# Swapping side chains on a nanobody against a CBS domain protein

The target is a CBS domain protein from Propionibacteriales.

Target sequence: MTLVREVMTAGPIGLPEDATLTDAAREMRSKNVGALFTFSDTGVRGMVTDRDIVVRGLAEGADPDTTPVQDVASESLVTVQASSSTDEAARLMQEQGVRRLPVVDGDEVVGLVSLEDLAAR

Starting nanobody, numbered sequentially along the chain: QVQLQESGGGLVQAGGSLRLSCAASAAIFSRRPVGWYRQAPGKERAAAAAAFISASQFAADSVKGRFTISRDNAKNTVYLQMNSLKPEDTAVYYCAAISLRIGTSSYWGQGTQVTVSS

A model of the two together, with the target as the first chain:
């Protein structure tokens, strides 16, 4: 049984919720990730993917230099435990229609797992 | 008791510089994103600059190129270097250590006043 923590991208990589789409794209390039957490002044607020930026931002005519990343982010965080199996993560991705999940240890965000990560196991 | 302590605010002429400091215990600063927020009179508090665990930095467009955030883990201190200050930078500046625990609040300092005269 392979655990999510064994294949995940560790660490909360992200930006403030009012960072722009361009800021997010640059951070994704810099960290070689396809998704970022977004943070409000109260904590973790949501998550944004490169697909969100393209499909929900650019495709809708948003100006990437002025549009806040939170405008295209998902605020409903369906998470998986770091101690869960990779099979459970895959099932949850299918149920939720997502290719990436936030990973938590208890209630603390500790990383991100993708379909690609699961295939590598 | 306040868990974050800002210092370094004050009155400065336009074009001048200030360095703000934010100190806290290692338990607060360990592995947390840290942000500097500011609130001008009559305005909403907004992010000015942030340093993330991944060593990435964010700066709002209005301060990009002028403000730099840095982190000294040996001193459990985050700095905001503010250069080329303008009167519109006048605000209360707050340091925040962002909670990574879902359902808990971030840690905030009490704020430090920065006033930029023309």
């Amino acid at each position: 049984m392979t655990l999510v923590r064994e294949v995940m991208t560790a660490g909360p990589i992200g930006l403030p919720e009012d960072a722009t789409l361009t800021d997010a794209a640059r951070e994704m390039r810099s960290k070689n990730v396809g998704a970022l957490f977004t943070f409000s002044d109260t904590g973790v607020r949501g998550m944004v993917t490169d697909r969100d930026i393209v499909v929900r931002g650019l495709a809708e005519g948003a100006d990437p230099d002025t549009t806040p990343v939170q405008d295209v982010a998902s605020e409903s965080l369906v998470t998986v435990q770091a101690s869960s199996s990779t099979d459970e993560a895959a099932r949850l991705m299918q149920e939720q229609g997502v290719r990436r999940l936030p990973v938590v240890d208890g209630d603390e965000v500790v990383g991100l797992v993708s379909l690609e990560d699961l295939a590598a196991r | 008791q306040v868990q974050l302590q800002e210092s370094g605010g004050g009155l400065v002429q336009a074009g001048g510089s200030l360095r703000l400091s934010c100190a806290a215990s290692a338990a607060i600063f360990s592995r947390r994103p840290v942000g500097w927020y500011r609130q001008a009179p009559g305005k909403e508090r907004a992010a000015a600059a942030a340093a993330f665990i991944s060593a990435s930095q964010f700066a709002a467009d209005s301060v990009k190129g002028r403000f730099t955030i840095s982190r000294d883990n040996a001193k459990n201190t985050v700095y905001l270097q503010m250069n080329s200050l303008k009167p519109e930078d006048t605000a209360v500046y707050y340091c925040a250590a962002i909670s990574l625990r879902i359902g808990t609040s971030s840690y905030w300092g009490q704020g430090t006043q920065v006033t930029v005269s023309s």

The structures and binding effects described here may be plausible, but all are computed rather than measured.

## I98K

The starting nanobody is our first baseline. Its I98, in CDR3, rests against target F39 and G43. Can lysine do that job?

Prediction: The mutant scores below the baseline and has no reliable docked position. A charge probably suits this greasy spot poorly.

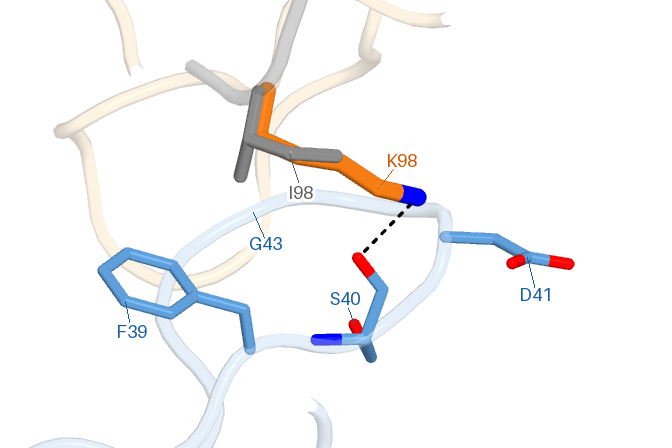
I98K beside target F39 and G43, with the old side chain gray, the new one orange and target residues blue. Throughout, dashed lines are the polar contacts of just the one model drawn; the text goes by what most predictions agree on, which may be fewer bonds.

## F58H/S105N

F58, in CDR2, covers target L15, P16, A19 and D23, while S105, in CDR3, grazes target T42. What do two polar replacements bring?

Prediction: The pair is predicted to be damaging, and the binding mode becomes uncertain. Histidine may cover the largely nonpolar patch less well, though either swap could be responsible.

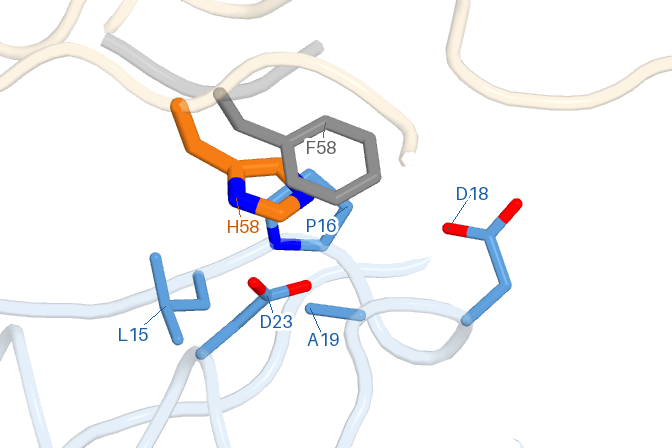
F58H with target L15, P16, A19 and D23.

## F52K/S54T/L100G

In CDR2, F52 contacts target G14, L15, P16 and F39, and S54 makes a backbone hydrogen bond to target K31. In CDR3, L100 touches target P12 and pairs backbones with V109. What if all three change?

Prediction: This mutant is predicted to bind worse, with no convincing placement. Losing two hydrophobic side chains is a plausible cause.

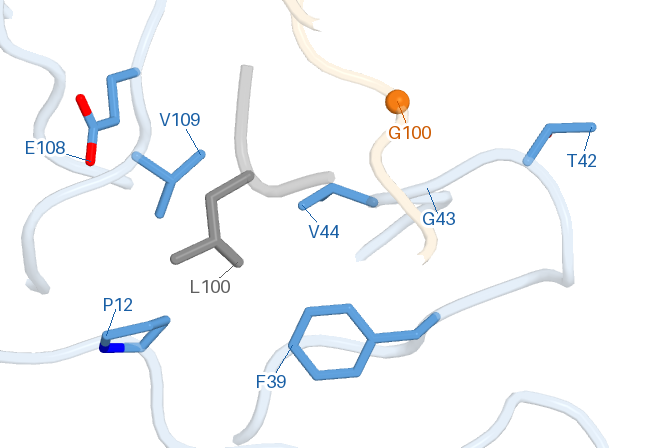
L100G, laid onto the baseline's pose, near target P12 and V109.

## S56A/L100P

S56, in CDR2, hydrogen-bonds to target E27 and K31, and L100 sits at target P12 and V109. How do alanine and proline compare?

Prediction: They score below the baseline, and no dependable complex emerges. Alanine lacks the hydroxyl and proline the backbone NH, so both may cost hydrogen bonds.

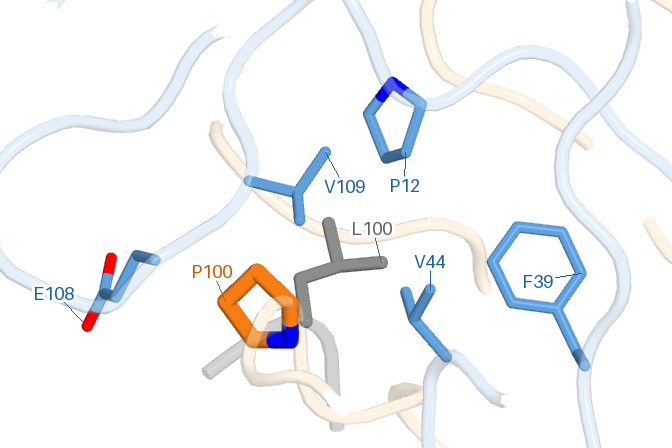
L100P with target P12, F39 and V109.

## S99T/R101W

In CDR3, S99 brushes target G43 and V44, while R101 forms salt bridges with target D107 and E108. What happens with bulkier, neutral residues?

Prediction: Predicted binding is worse and the docking unresolved. Tryptophan cannot replace the salt bridges, but threonine may also contribute.

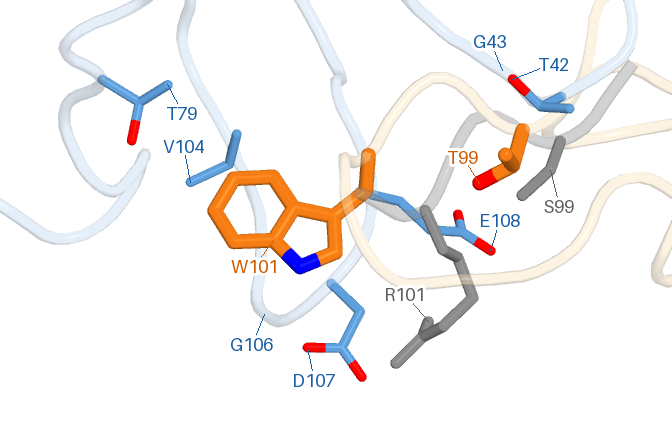
S99T/R101W with target G43, D107 and E108.

## T104Q

T104, in CDR3, only skims target T42. Does a longer polar side chain matter?

Prediction: The swap is predicted to be tolerated, scoring about level with the baseline, which stays. Glutamine grazes target T42 and D107, and binder S54 loses its bond to target K31. The position seems peripheral.

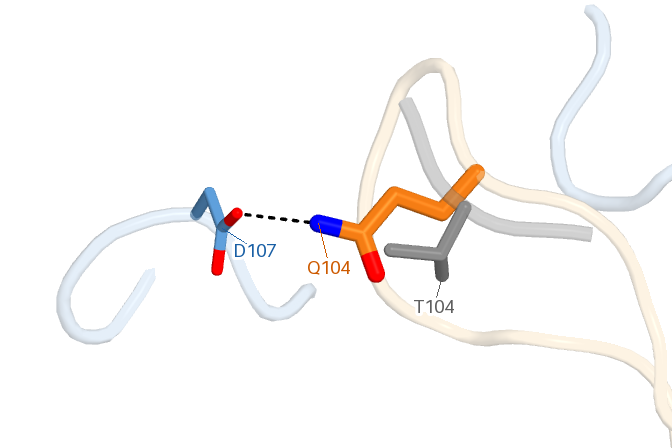
T104Q near target D107.

## S99A

Binder S99 has only glancing contact with target G43 and V44. What does removing its hydroxyl do?

Prediction: The mutant scores below the baseline and lacks a trustworthy pose. Such faint contacts do not explain the drop.

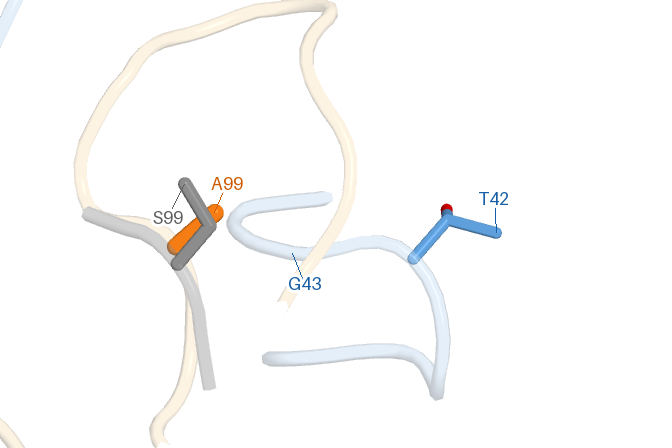
S99A beside target T42 and G43.

## F58M

Binder F58 lies across target L15, P16, A19 and D23. Can a flexible hydrophobic chain stand in for its ring?

Prediction: Methionine is predicted to bind worse, with no settled orientation. Alongside the histidine mutant, this suggests the patch prefers a broad, hydrophobic ring.

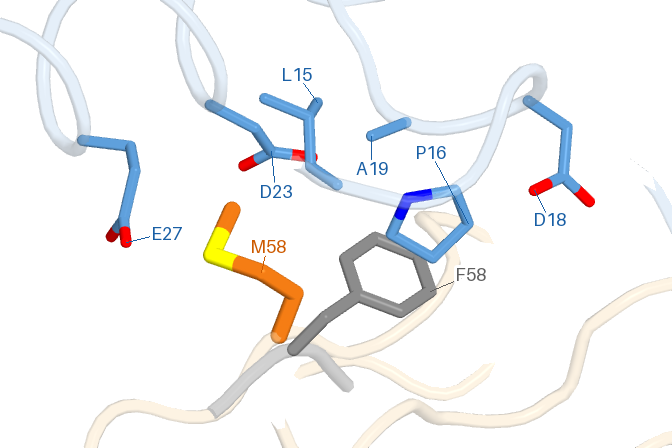
F58M over target L15, P16, A19 and D23.

## A51F

A51, in CDR2, makes no consistent contact with the target. What does a large aromatic residue do here?

Prediction: The swap is predicted to be advantageous, and this mutant becomes the baseline. F51 and binder A48 both reach target P16, while binder F52 leaves target G14 and L15, and binder R45 loses its salt bridge to target D41. New packing around the proline apparently outweighs those losses.

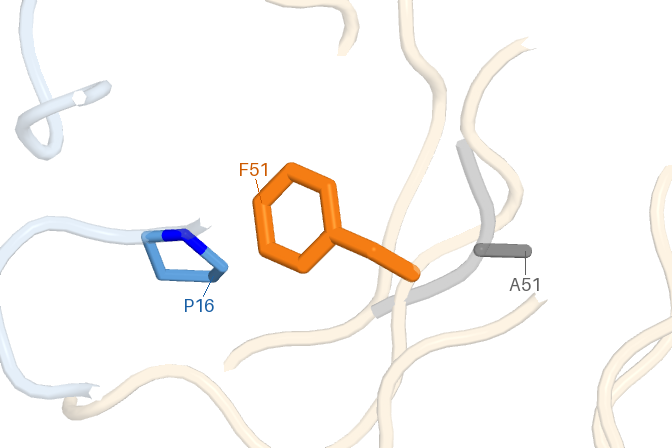
A51F next to target P16.

## L100P

Binder L100 still touches target P12 and pairs backbones with V109. How does proline fare on its own?

Prediction: It scores far below the baseline, with no credible docking. Proline cannot donate a backbone hydrogen bond and restricts the loop, which likely disrupts the pairing.

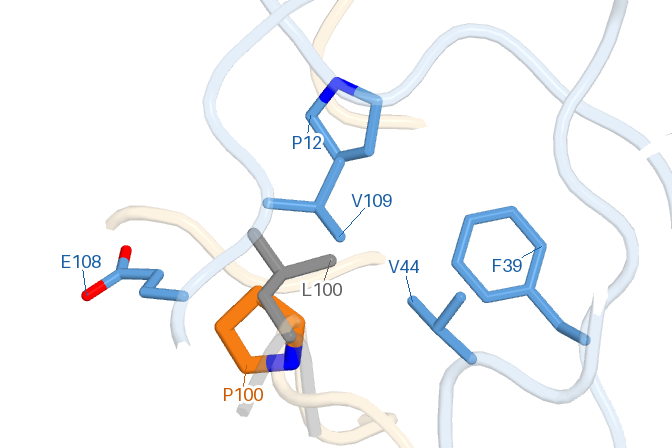
L100P facing target P12, E108 and V109.

## I102K/S106H

In CDR3, I102 pairs backbones with target D107 and leans on V109. S106 now touches target T42 and hydrogen-bonds to the backbone of T42 and G43. Do lysine and histidine fit?

Prediction: The mutant is predicted to bind worse. K102 trades its old contacts for a bond to the target E75 backbone, while H106 bonds to the target S40 backbone and touches D41 and G43. Binder R32 gains a salt bridge to target E108, but binder I98 leaves target G43. CDR3 seems to shift into a less favorable position.

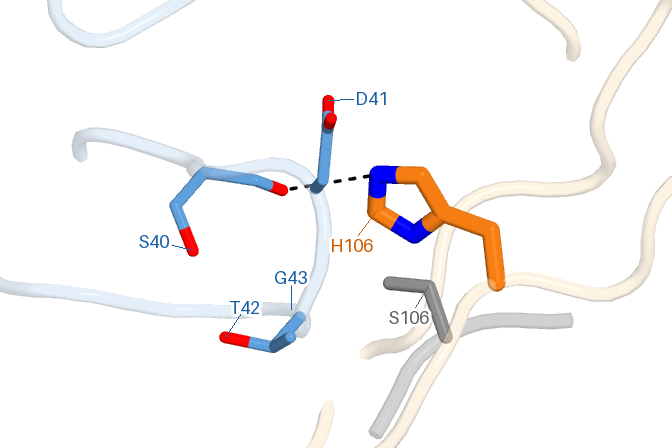
S106H against target S40, D41, T42 and G43.

## S99D

In the current baseline, binder S99 pairs backbones with target V44. What does a negative charge do here?

Prediction: Aspartate is predicted to be severely damaging, leaving the complex ill-defined. The acidic target may repel it, but alanine also fared poorly, so serine itself may help shape the loop.

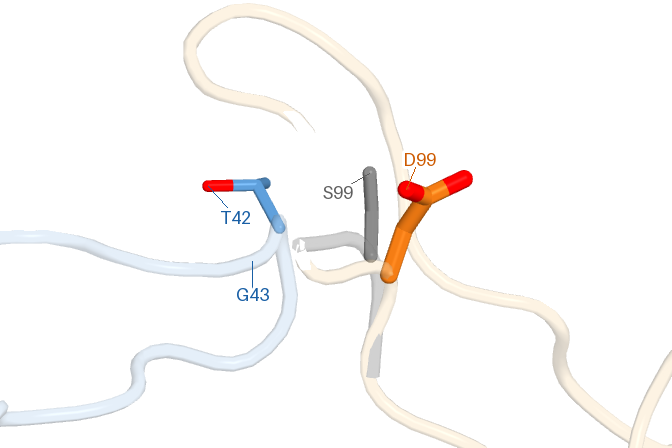
S99D near target T42 and G43.

## R31H/F58W/S106N

R31, in CDR1, grazes target P12 and V110. Binder F58 covers target L15, P16, A19 and D23, and S106 bonds to the target backbone at T42 and G43. How do these three swaps combine?

Prediction: The mutant scores far above the baseline and replaces it. W58 keeps the packing and adds a hydrogen bond to target D23. N106 bonds to the backbone of target S40, D41 and G43, while H31 just brushes P12. Binder S99 loses its pairing with target V44. The larger ring and the amide are plausible contributors, but no swap is tested alone.

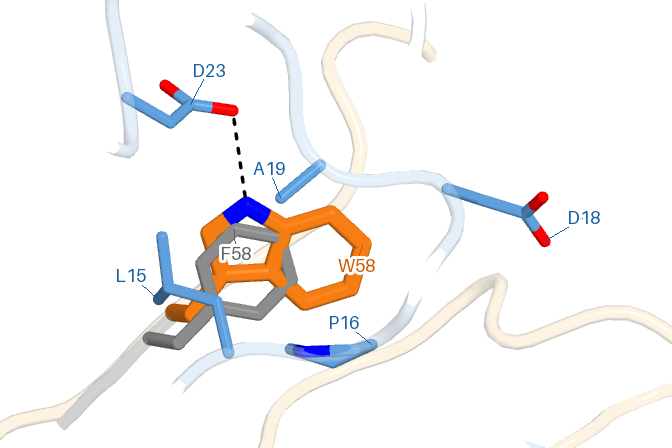
F58W over target L15, P16, A19 and D23.

## L100R

Binder L100, at target P12 and V109, lies close to the acidic E108. Does arginine suit this spot?

Prediction: It is predicted to bind worse. R100 keeps leucine's contacts and adds a salt bridge to target E108, yet binder I102 loses its backbone bond to target D107. That pairing may matter more than another charged contact.

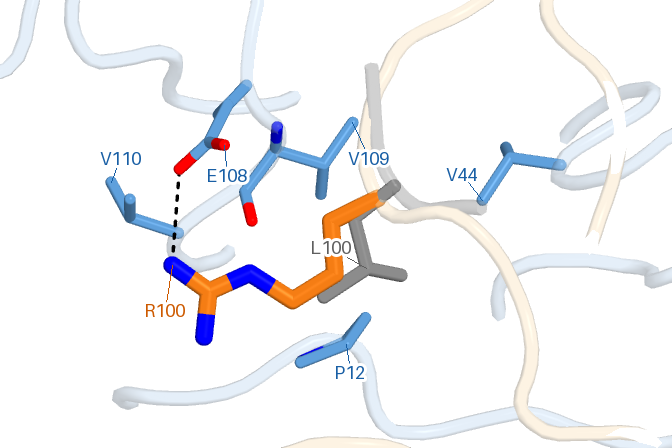
L100R with target P12, E108 and V109.

## I53L

I53, in CDR2, now sits against target G14, L15 and P16. Does moving its branch point change anything?

Prediction: Leucine is predicted to be tolerated, scoring about the same, and is not kept. It touches only target L15, while binder A48 picks up target P16, perhaps compensating.

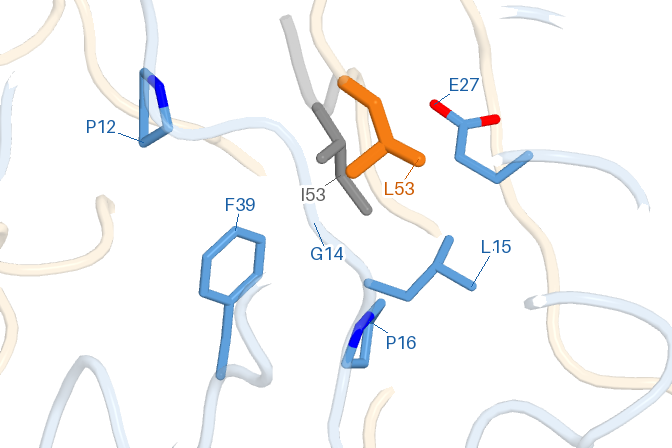
I53L beside target G14, L15 and P16.

## L100R/N106D

Binder L100 contacts target P12 and V109, and N106 bonds to the backbone of target S40, D41 and G43. What follows from charging both positions?

Prediction: The mutant falls far below the baseline, with no reliable placement. Arginine alone cost less, which implicates aspartate. Its side chain cannot donate hydrogen bonds to backbone carbonyls, and target D41 may repel it.

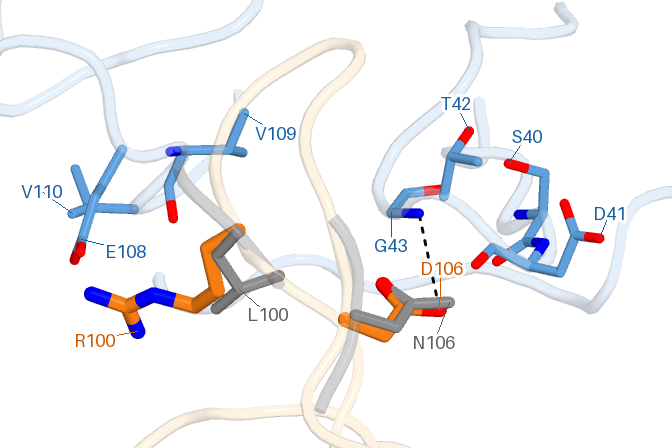
L100R/N106D with target S40, D41, G43, E108 and V109.

## A55Q/I102L

A55, in CDR2, has no lasting target contact. Binder I102 touches target V109 and pairs backbones with D107. How do glutamine and leucine fare?

Prediction: The pair is predicted to bind better and becomes the baseline. L102 keeps both contacts and adds target V44, while Q55 makes no steady contact. Binder F51 gains target F39, and binder A48 regains target P16. Fuller hydrophobic packing is a likely reason, although the swaps are not separated.

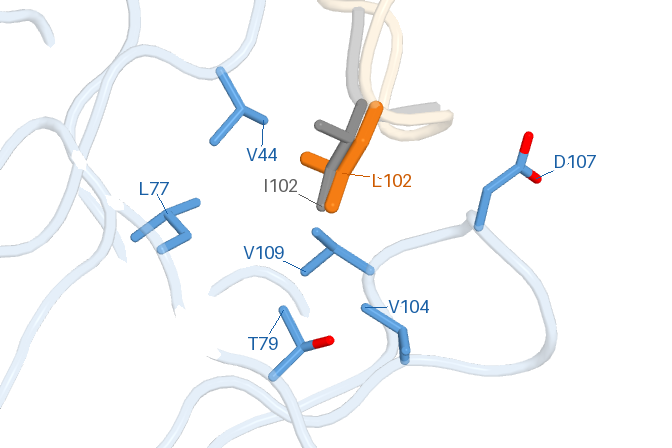
I102L among target V44, D107 and V109.

## F51L/L102M

Binder F51 rests on target F39. L102 contacts target V44 and V109 and pairs backbones with D107. Can other hydrophobic residues serve?

Prediction: The swaps are predicted to be strongly damaging. L51 makes no steady contact, and M102 adds target L77 but loses the D107 pairing. Binder Y37 also loses its bonds to the target S40 and D41 backbone. Shape seems to matter at one or both positions.

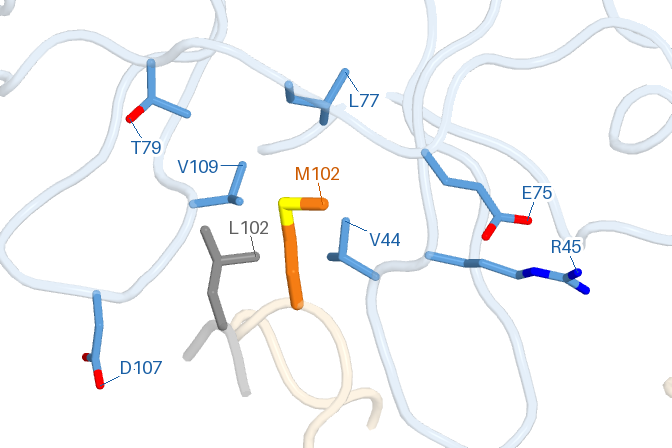
L102M with target V44, L77, D107 and V109.

## What this target wants

The best design carries R31H/A51F/A55Q/F58W/I102L/S106N. It scores far above the start, with a confidently modelled interface.

Final sequence: QVQLQESGGGLVQAGGSLRLSCAASAAIFSHRPVGWYRQAPGKERAAAAAFFISQSQWAADSVKGRFTISRDNAKNTVYLQMNSLKPEDTAVYYCAAISLRLGTSNYWGQGTQVTVSS

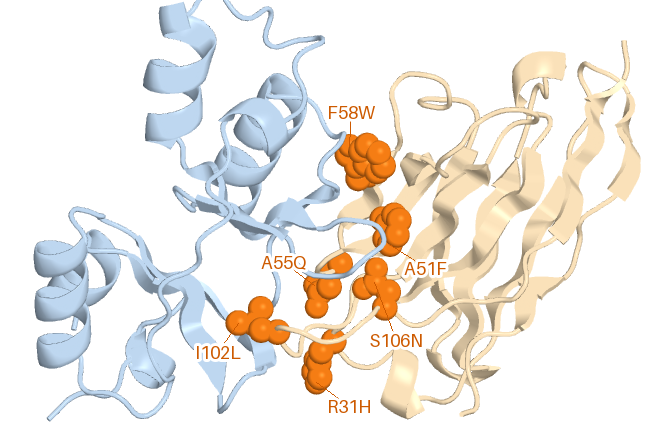
The final complex, with the target pale blue, the binder pale orange and the changed side chains as orange spheres.

The predictions favor hydrophobic cover for target F39 and the surface around L15 and P16. On the binder, that means phenylalanine at 51, isoleucine at 98, isoleucine or leucine at 53, and a large aromatic at 58, where tryptophan also bonds to target D23.

In CDR3, they favor leucines at 100 and 102, whose backbones pair with target V109 and D107, with R101 supplying a salt bridge to D107. A neutral hydrogen-bond donor, asparagine at 106, suits the target's S40–G43 loop, helped by framework Y37. Serine is preferred at 99, while 104 appears more forgiving.

The models argue against lysine at 98, methionine at 58, proline or arginine at 100, and aspartate at 99 and probably 106. Extra contacts do not appear to pay when CDR3 loses its backbone pairing with target D107.